The target was the S subunit of a restriction endonuclease from Mycoplasmopsis meleagridis, possibly only one domain of it. In type I restriction systems, this subunit recognizes the DNA sequence. The binder was a 78-residue helical minibinder.

Target sequence: EILDKFSSFSISIQKELRDELNARNKQYKYYLDNIFDTFNLYKSNIKSNKVFEVKLADICKFIRGKRITKKELTKEGYPVVSGGAKYLGYYSNFNREKEQITIAEYGTAGLIQWQEKDFWANDNCLTLEFDEKVLIKKFLYYFLKVKQEKIFESNINSFPQKLNMDFISNLLLKIPSLEKQNKIVDVLDNFESICSS

Starting binder sequence: SEAEAFLRAIASSGDGNDSAIDQLVAILSDDDDDDDNEQIAEMFWSQLERLEKSAGSPGRERFVAEAKRRLREALAAS

Structure prediction before any mutation:
Amino acid sequence: EILDKFSSFSISIQKELRDELNARNKQYKYYLDNIFDTFNLYKSNIKSNKVFEVKLADICKFIRGKRITKKELTKEGYPVVSGGAKYLGYYSNFNREKEQITIAEYGTAGLIQWQEKDFWANDNCLTLEFDEKVLIKKFLYYFLKVKQEKIFESNINSFPQKLNMDFISNLLLKIPSLEKQNKIVDVLDNFESICSS
Amino acid sequence: SEAEAFLRAIASSGDGNDSAIDQLVAILSDDDDDDDNEQIAEMFWSQLERLEKSAGSPGRERFVAEAKRRLREALAAS
């Protein structure tokens, strides 16, 4: 399905880019080369079933939550995720759907968590946006958990401590096929299940 | 005894436990898809270490030790 999307995209884009190149100057050639580089990686990945390696920031956007005040917290509702390991409290609304990674920007800076419920991401809480047809959320979560201690060690030594955005942005992630990602996630989830019983 | 009950519980869920470790080995042993084996091994090892620190029973400790042993063997064979 993802491969079909890339195939259709590559055929259509290649034709359009060739026409545009014939009509445009050197500035457009730079953009065409970048698109062709992406297209070549896509074709190589399809044909060879090769692992795809990227910097985290090249495939993910870090999205800051929205601040709510202590007065706005409620006794019940959706959990409010901020910079700590525990919820800040609850709120009557949510701005993030369940089953997502959160990264603390401040507080316990760099803390990687998996959110099981719909939640409100506060302003110390980052979430990630990426193409889920290429990368499974839980696979990325487990990858980031491997890096947890190094992320903590990289924190900017300021007051208060802050997530080192350069460090986390430059993490290299090898992305196998979706099928392989699912198999890996299944094993890792199963380890958790066996040990929790 | 508690030890006997525990061993019986492991045997009852043994297919699930063995299946998870067998799947780990199969993933790392795939000759066509080994470019990411270091990253995958780190992911498996990291999860096992987290569970080892939280494990509160001899059976869980034995499961983690066996999974780590099989992981080392799979990496040495590749």

No binding was measured: every structure and every effect described here came from a computational prediction.

The binder sat on a mostly helical face of the target. Target residues Phe139, Tyr142, Phe143 and Val146 formed one greasy patch, with Leu188 beside it. Ile184, Val187 and Phe191 continued the nonpolar surface, while target Lys174 and Lys180 brought positive charge to one edge. Glu192, Cys195 and Ser197 lay toward the other end. The binder met this surface with its second and third helices, an acidic loop between them (Asp33, Asp35, Asp36), and two residues of its fourth helix, Arg60 and Phe63.

Each mutant was built on the running best, the most favorable design so far, and was compared with it. Try to guess each result from the contacts before reading on.

## Mutant 1: Gln39Asp

Gln39, on the third helix, rested against the target's Phe143 and Lys174, and its side chain hydrogen-bonded to the backbone of Lys174. The mutation put a shorter, negatively charged side chain there.

If Gln39Asp went ahead, the prediction was that the running best would remain much the better binder. Asp39 formed a salt bridge with target Lys174 but lost Phe143 and the backbone hydrogen bond. The pose shifted, and the binder's Asp33 let go of target Lys180. Probably the new charge pair could not make up for the lost contacts. The starting design stayed the running best.

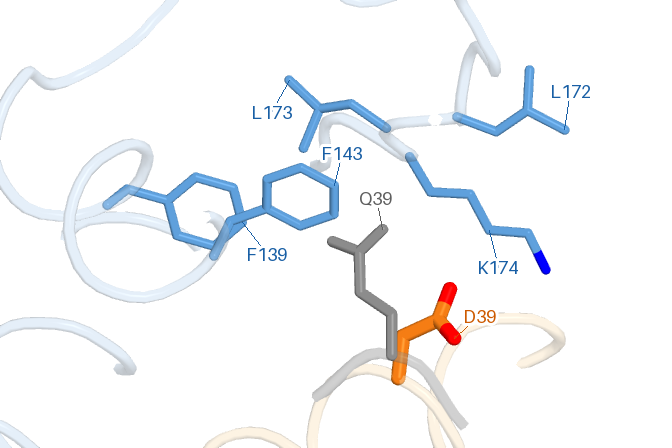
Gln39Asp in close-up, with the old side chain gray, the new one orange and target residues, including Phe143 and Lys174, blue. The close-ups each come from a single predicted structure, whose polar contacts are dashed; the text follows the consensus of the predictions, so the two can differ.

## Mutant 2: Phe63Met

Phe63, on the fourth helix, lay against the target's Phe191, Ile194 and Cys195. Methionine kept the site nonpolar but replaced a flat aromatic ring with a flexible chain.

The prediction's annotation for the binder was that Phe63Met made it bind the target far worse. The model could not place the mutant reliably, so there were no new contacts to read. One inference is that the ring mattered here, since greasiness alone was retained. The mutation was dropped.

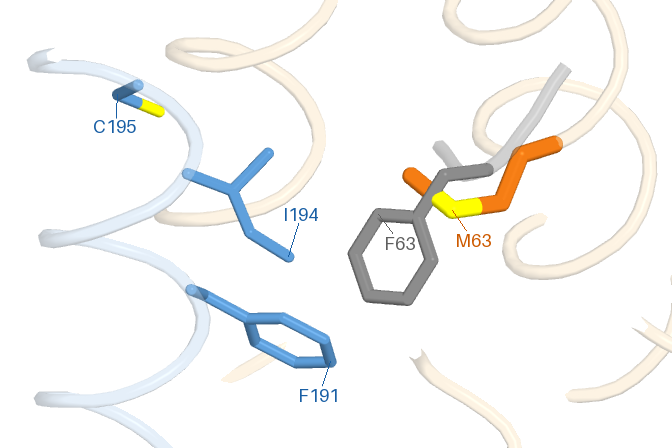
Close-up of Phe63Met beside target residues Phe191, Ile194 and Cys195.

## Mutant 3: Leu24Ile + Ser46Thr

Leu24, on the second helix, touched the target's Phe191; Ser46, on the third, touched Val146. Both mutations were conservative: one moved a branch in a nonpolar side chain, and the other added a methyl group.

Leu24Ile + Ser46Thr, scored against the target, showed a predicted loss in affinity. Ile24 kept Phe191 and added target Val187, and Thr46 still touched Val146. The pose moved, however: the binder's Gln47 lost its hydrogen bond to the backbone of target Leu188, and Leu51 exchanged Phe191 and Glu192 for Ile194. Those losses may explain the result, but the two mutations cannot be separated. Neither was kept.

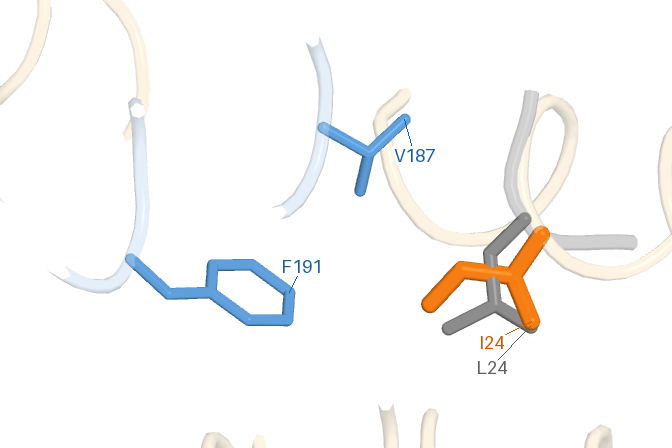
Close-up of Leu24Ile beside target residues Val187 and Phe191.

## Mutant 4: Met43Ser

Met43, on the third helix, reached five target residues: Phe139, Tyr142, Phe143, Val146 and Leu188. Serine was much smaller and polar.

If Met43Ser went ahead, the running best was expected to be by far the better binder. No trustworthy placement emerged for the mutant. A small polar side chain probably could not fill the space methionine had occupied among these largely nonpolar neighbors. Met43 stayed.

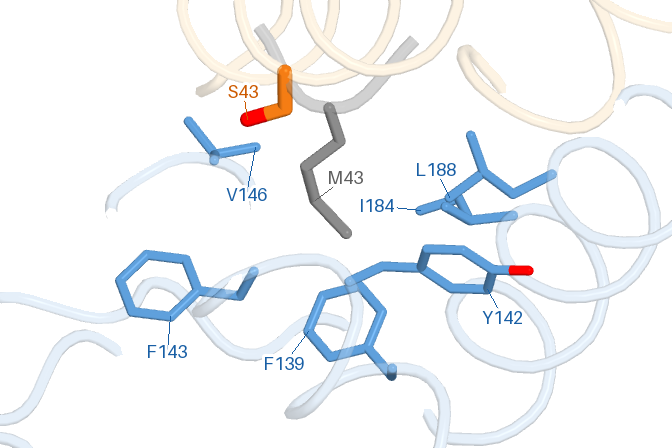
Close-up of Met43Ser, laid onto the earlier design's pose, near target residues Phe139, Tyr142, Phe143, Val146 and Leu188.

## Mutant 5: Ala20Thr

Ala20, on the second helix, made a small contact with the target's Phe191. Threonine added bulk, a methyl group and a hydroxyl.

The annotation for Ala20Thr was that it made the binder bind the target better, as a prediction. Thr20 kept Phe191 and also reached target Val187, while the binder's Leu51 lost Glu192. The likely benefit was the extra nonpolar contact from a slightly larger side chain. Ala20Thr was carried forward in the new running best.

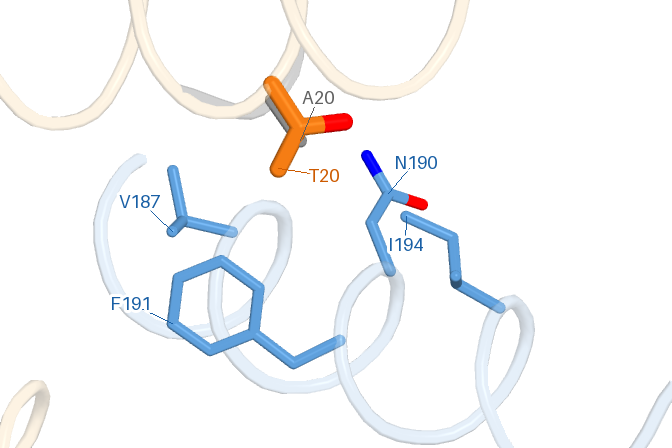
Close-up of Ala20Thr beside target residues Val187, Asn190, Phe191 and Ile194.

## Mutant 6: Asp33Ser + Gln39Asn

In the running best, loop residue Asp33 only grazed the target's Lys180. Gln39 still touched Phe143 and Lys174 and hydrogen-bonded to the latter's backbone. The mutations removed a negative charge at 33 and shortened the side chain at 39.

Asp33Ser + Gln39Asn, scored against the target, gave a large predicted loss in affinity. Ser33 grazed target Lys50 instead. Asn39 kept only its packing against Lys174, and the backbone of the binder's Asp35 lost its hydrogen bond to that same lysine. Asparagine was probably too short to replace glutamine fully, though the share owed to each mutation is unknown. Both were discarded.

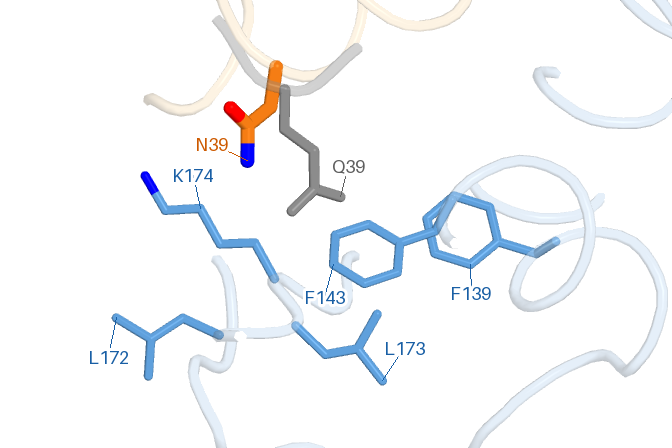
Close-up of Gln39Asn beside target residues Phe139, Phe143, Leu172, Leu173 and Lys174.

## Mutant 7: Asp36Gln

Asp36, in the acidic loop, touched the target's Val51 and Lys174 and formed a salt bridge with Lys180. Glutamine was longer but uncharged.

If Asp36Gln went ahead, the running best was predicted to stay the better binder. Gln36 touched target Val51 and Pro176, but the salt bridge was gone, as was the hydrogen bond from the binder's Asp35 backbone to Lys174. Losing a negative charge beside two lysines is the likeliest reason. Asp36 was retained.

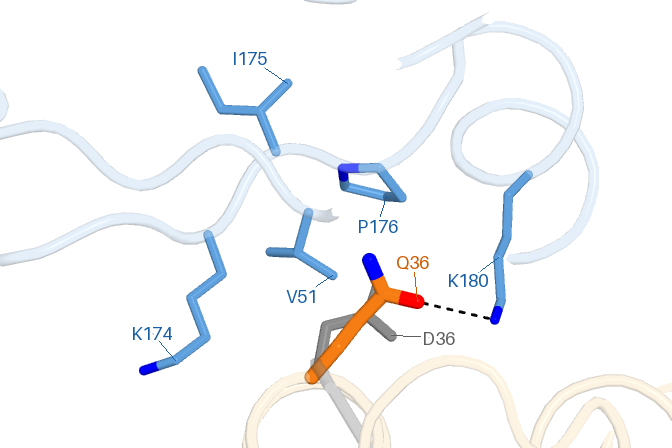
Close-up of Asp36Gln beside target residues Val51, Lys174, Pro176 and Lys180.

## Mutant 8: Glu38Ala

Glu38, at the start of the third helix, had no steady contact with the target. Alanine removed its charge and most of its side chain.

The annotation for Glu38Ala was that the binder was predicted to bind the target no differently. Ala38 made no steady contact either, which fits the result. The pose shifted a little, and the binder's Thr20 gained a hydrogen bond to target Asn190, without a visible benefit. The running best was unchanged.

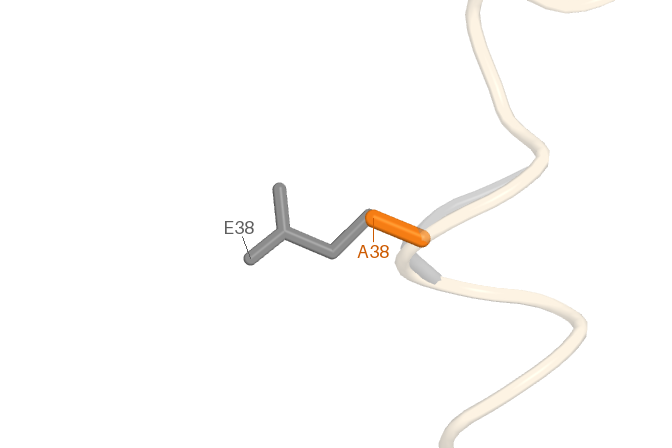
Close-up of Glu38Ala, with no target residue near enough to be drawn.

## Mutant 9: Asp35Glu + Leu51Asn

The backbone of Asp35 hydrogen-bonded to the target's Lys174. Leu51, on the third helix, lay against Phe191 and Cys195. One mutation lengthened an acid; the other exchanged a nonpolar side chain for a polar one.

Asp35Glu + Leu51Asn, scored against the target, showed a predicted gain in affinity. Glu35 kept the backbone hydrogen bond and touched target Val51. Asn51 kept Cys195, and its side chain hydrogen-bonded to the backbone of Phe191. That new polar contact may have helped, but the pair was never split, so neither mutation can claim the gain. Both were carried forward with Ala20Thr.

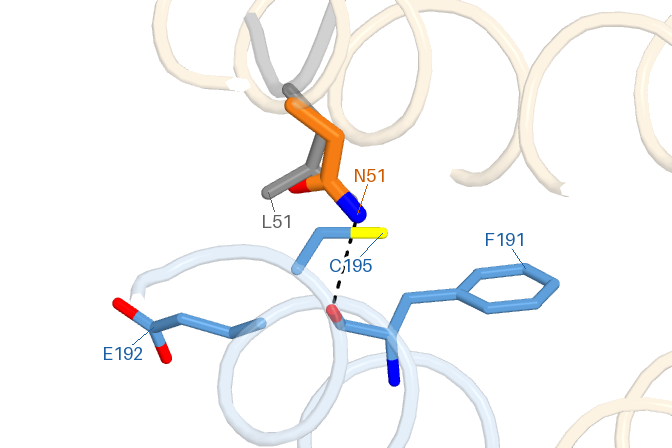
Close-up of Leu51Asn beside target residues Phe191, Glu192 and Cys195.

## Mutant 10: Ile21Thr + Gln47Met

Ile21, on the second helix, only skimmed the target's Phe191, while Gln47, on the third, lay against Leu188. The mutations made position 21 more polar and position 47 less so.

If Ile21Thr + Gln47Met went ahead, the running best was predicted to be much the better binder. The model gave no dependable placement, and the modest earlier contacts do not explain so large a loss. Nor can it be assigned to either mutation. Both were rejected.

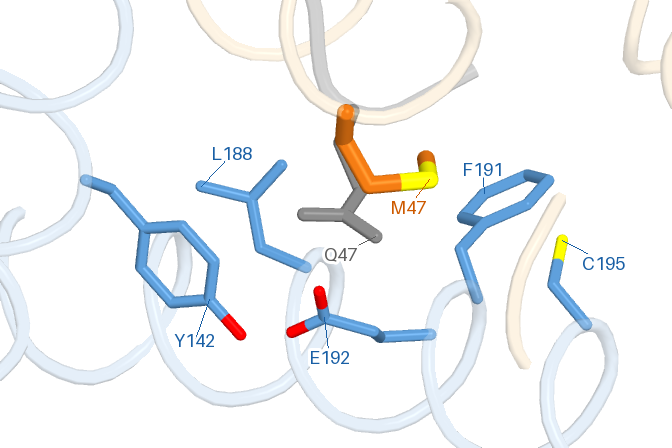
Close-up of Gln47Met beside target residues Tyr142, Leu188, Phe191, Glu192 and Cys195.

## Mutant 11: Met43Glu

Met43 still touched the target's Phe139, Tyr142, Phe143, Val146 and Leu188. Glutamate had a similar reach but carried a negative charge.

The annotation for Met43Glu was that it made the binder bind the target far worse, by prediction. The mutant could not be placed reliably. A charge was probably costly to bury among mostly nonpolar neighbors. Methionine stayed.

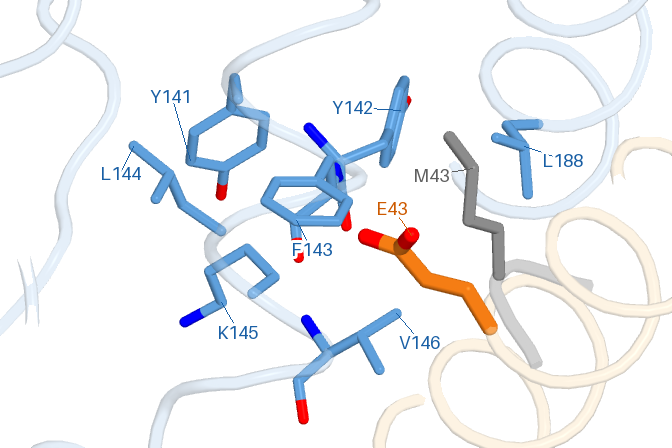
Close-up of Met43Glu, laid onto the earlier design's pose, near target residues Tyr142, Phe143, Val146 and Leu188.

## Mutant 12: Met43Ile

The same five target contacts were at stake. Isoleucine was nonpolar like methionine, but shorter and branched.

Met43Ile, scored against the target, gave a large predicted loss in affinity. Ile43 kept Phe143, Val146 and Leu188 but lost Phe139 and Tyr142, and the binder's Asn51 lost its hydrogen bond to the backbone of Phe191. Being nonpolar was evidently not enough in the model; the shorter reach may be why. The running best did not change.

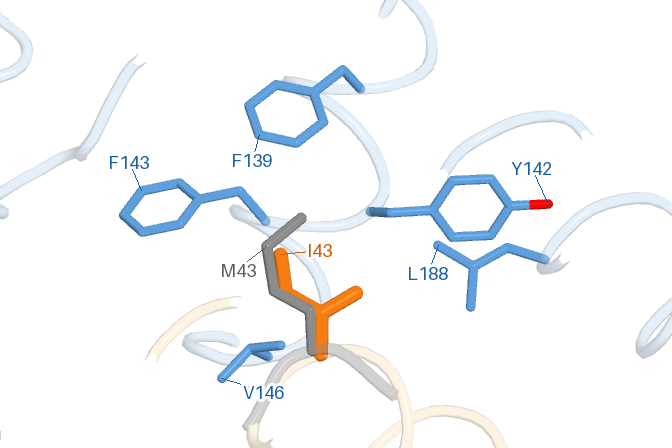
Close-up of Met43Ile, with the old binder laid onto the new pose, near target residues Phe139, Tyr142, Phe143, Val146 and Leu188.

## Mutant 13: Arg50Ala

Arg50, on the third helix, lay along the target's Lys145. Alanine removed nearly all of that long side chain.

If Arg50Ala went ahead, the running best was expected to remain the better binder. Ala50 had no steady target contact, and the pose shifted. Losing the contact with Lys145 is the simplest explanation, probably through the chain's length rather than its charge, since both residues are positive. Arg50 was kept.

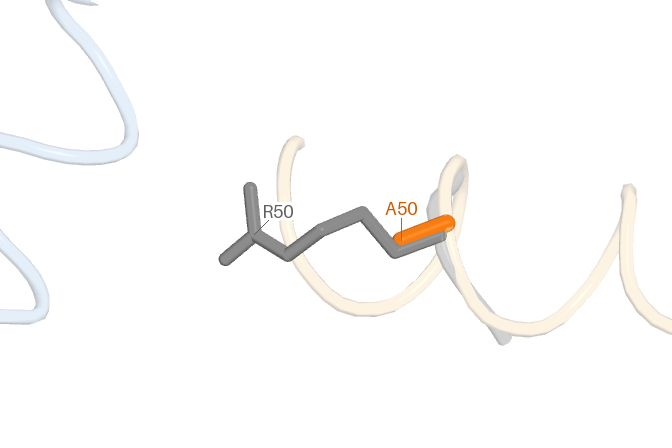
Close-up of Arg50Ala, with the old binder laid onto the new pose and no target residue near enough to be drawn.

## Mutant 14: Gln47Ser

Gln47 lay against the target's Leu188. Serine stayed polar but was much shorter.

The annotation for Gln47Ser was that it made the binder bind the target worse, as a prediction. Ser47 hydrogen-bonded to target Glu192, the binder's Arg50 formed a salt bridge with the same residue, and Phe44 reached Phe191. These gains apparently did not repay the lost packing against Leu188. Gln47 stayed.

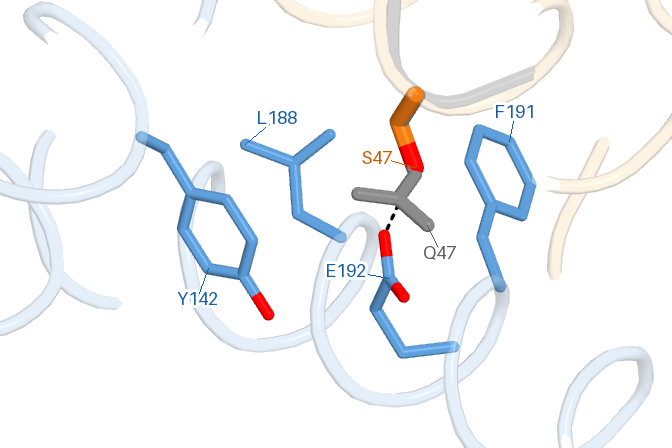
Close-up of Gln47Ser beside target residues Tyr142, Leu188, Phe191 and Glu192.

## Mutant 15: Met43Tyr

Here Met43, with its five target contacts, gave way to a bulkier aromatic side chain bearing a hydroxyl.

Met43Tyr, scored against the target, showed a large predicted loss in affinity. No reliable placement was found. The rigid ring was probably too big for the space that methionine's flexible chain had filled. The mutation was not kept.

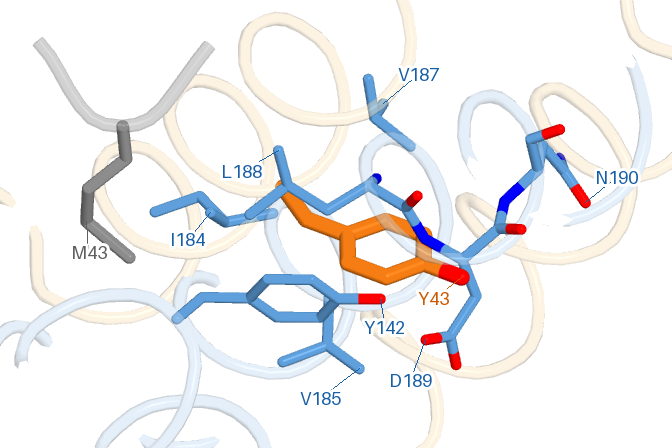
Close-up of Met43Tyr, laid onto the earlier design's pose, near target residues Tyr142, Ile184, Val187 and Leu188.

## Mutant 16: Gln39Met + Met43Leu

Gln39 touched the target's Phe143 and Lys174 and hydrogen-bonded to the backbone of Lys174; Met43 held its five contacts. The mutations made position 39 nonpolar and gave position 43 a shorter, branched side chain.

If Gln39Met + Met43Leu went ahead, the running best was predicted to be far the better binder. Met39 kept only Lys174, without the hydrogen bond. Leu43 kept Phe139, Tyr142 and Phe143 but lost Val146 and Leu188. Both sets of losses are plausible causes, and the pair leaves them entangled. Neither mutation was adopted.

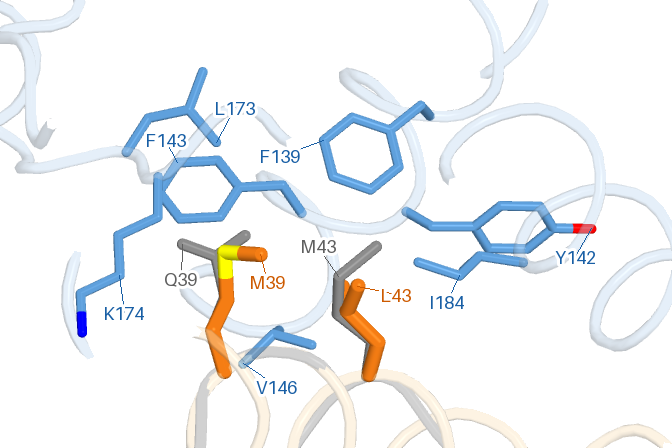
Close-up of Gln39Met and Met43Leu beside target residues Phe139, Tyr142, Phe143, Val146 and Lys174.

## Mutant 17: Arg60Lys

Arg60, on the fourth helix, hydrogen-bonded to the backbone of the target's Ile194 and lay against Cys195. Lysine kept the positive charge in a slimmer side chain.

The annotation for Arg60Lys was that it made the binder bind the target better, as a prediction. Lys60 hydrogen-bonded to the backbone of target Ser197 instead, and the contact with Cys195 disappeared. With one hydrogen bond exchanged for another and some packing lost, the contacts do not explain the gain. The mutation was carried forward.

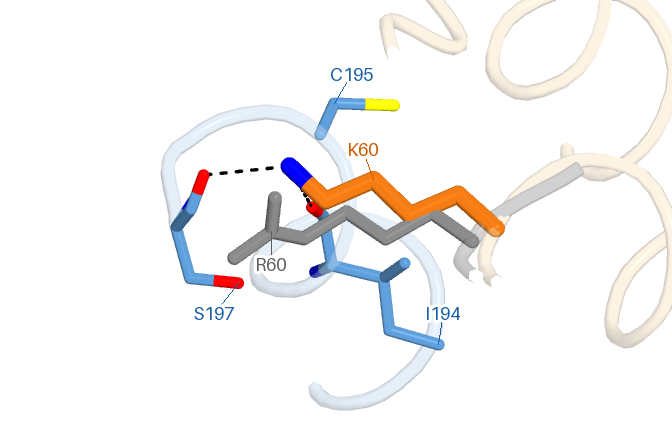
Close-up of Arg60Lys beside target residues Ile194, Cys195 and Ser197.

## The overall best

The last running best was the best design overall, combining Ala20Thr, Asp35Glu, Leu51Asn and Arg60Lys. It was predicted to bind far better than the starting design.

Final binder sequence: SEAEAFLRAIASSGDGNDSTIDQLVAILSDDDDDEDNEQIAEMFWSQLERNEKSAGSPGKERFVAEAKRRLREALAAS

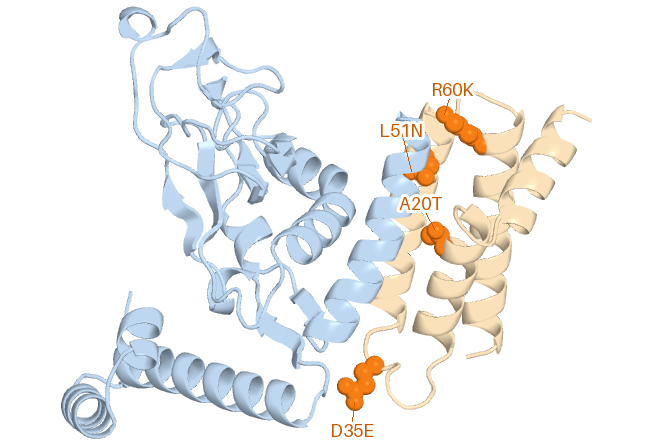
The whole final complex, with the target pale blue, the binder pale orange and the side chains that differ from the start shown as orange spheres.

## What this target wants from a binder

The predictions favored methionine at position 43, reaching the target's Phe139, Tyr142, Phe143, Val146 and Leu188. Serine, glutamate, isoleucine and tyrosine each fared far worse alone, and leucine did so alongside Gln39Met. A long, flexible, uncharged and nonpolar side chain suited this patch best.

At position 39, glutamine paired a hydrogen bond to the backbone of target Lys174 with packing against Phe143. Aspartate alone was much worse; asparagine and methionine also failed, though each came with a second mutation. Phenylalanine was favored at 63 over methionine, the only alternative tried.

Near target Lys174 and Lys180, the predictions favored keeping the acid at 36. Glutamate at 35 was acceptable, but its own effect is unresolved. At 47, glutamine outdid serine, and methionine failed only in company with Ile21Thr. Arg50 was worth keeping for its reach to target Lys145.

Small gains in fit were possible at the edges: threonine at 20 beside target Val187 and Phe191, and lysine at 60 near Ser197. Asparagine at 51 could hydrogen-bond to the backbone of Phe191, but its benefit was never separated from that of Glu35. Position 38 appeared free to vary, at least to alanine.

Above all, the predictions advised against putting charge or a poorly fitting shape into the central greasy patch, and against trading established packing for a new polar contact without checking what else is lost.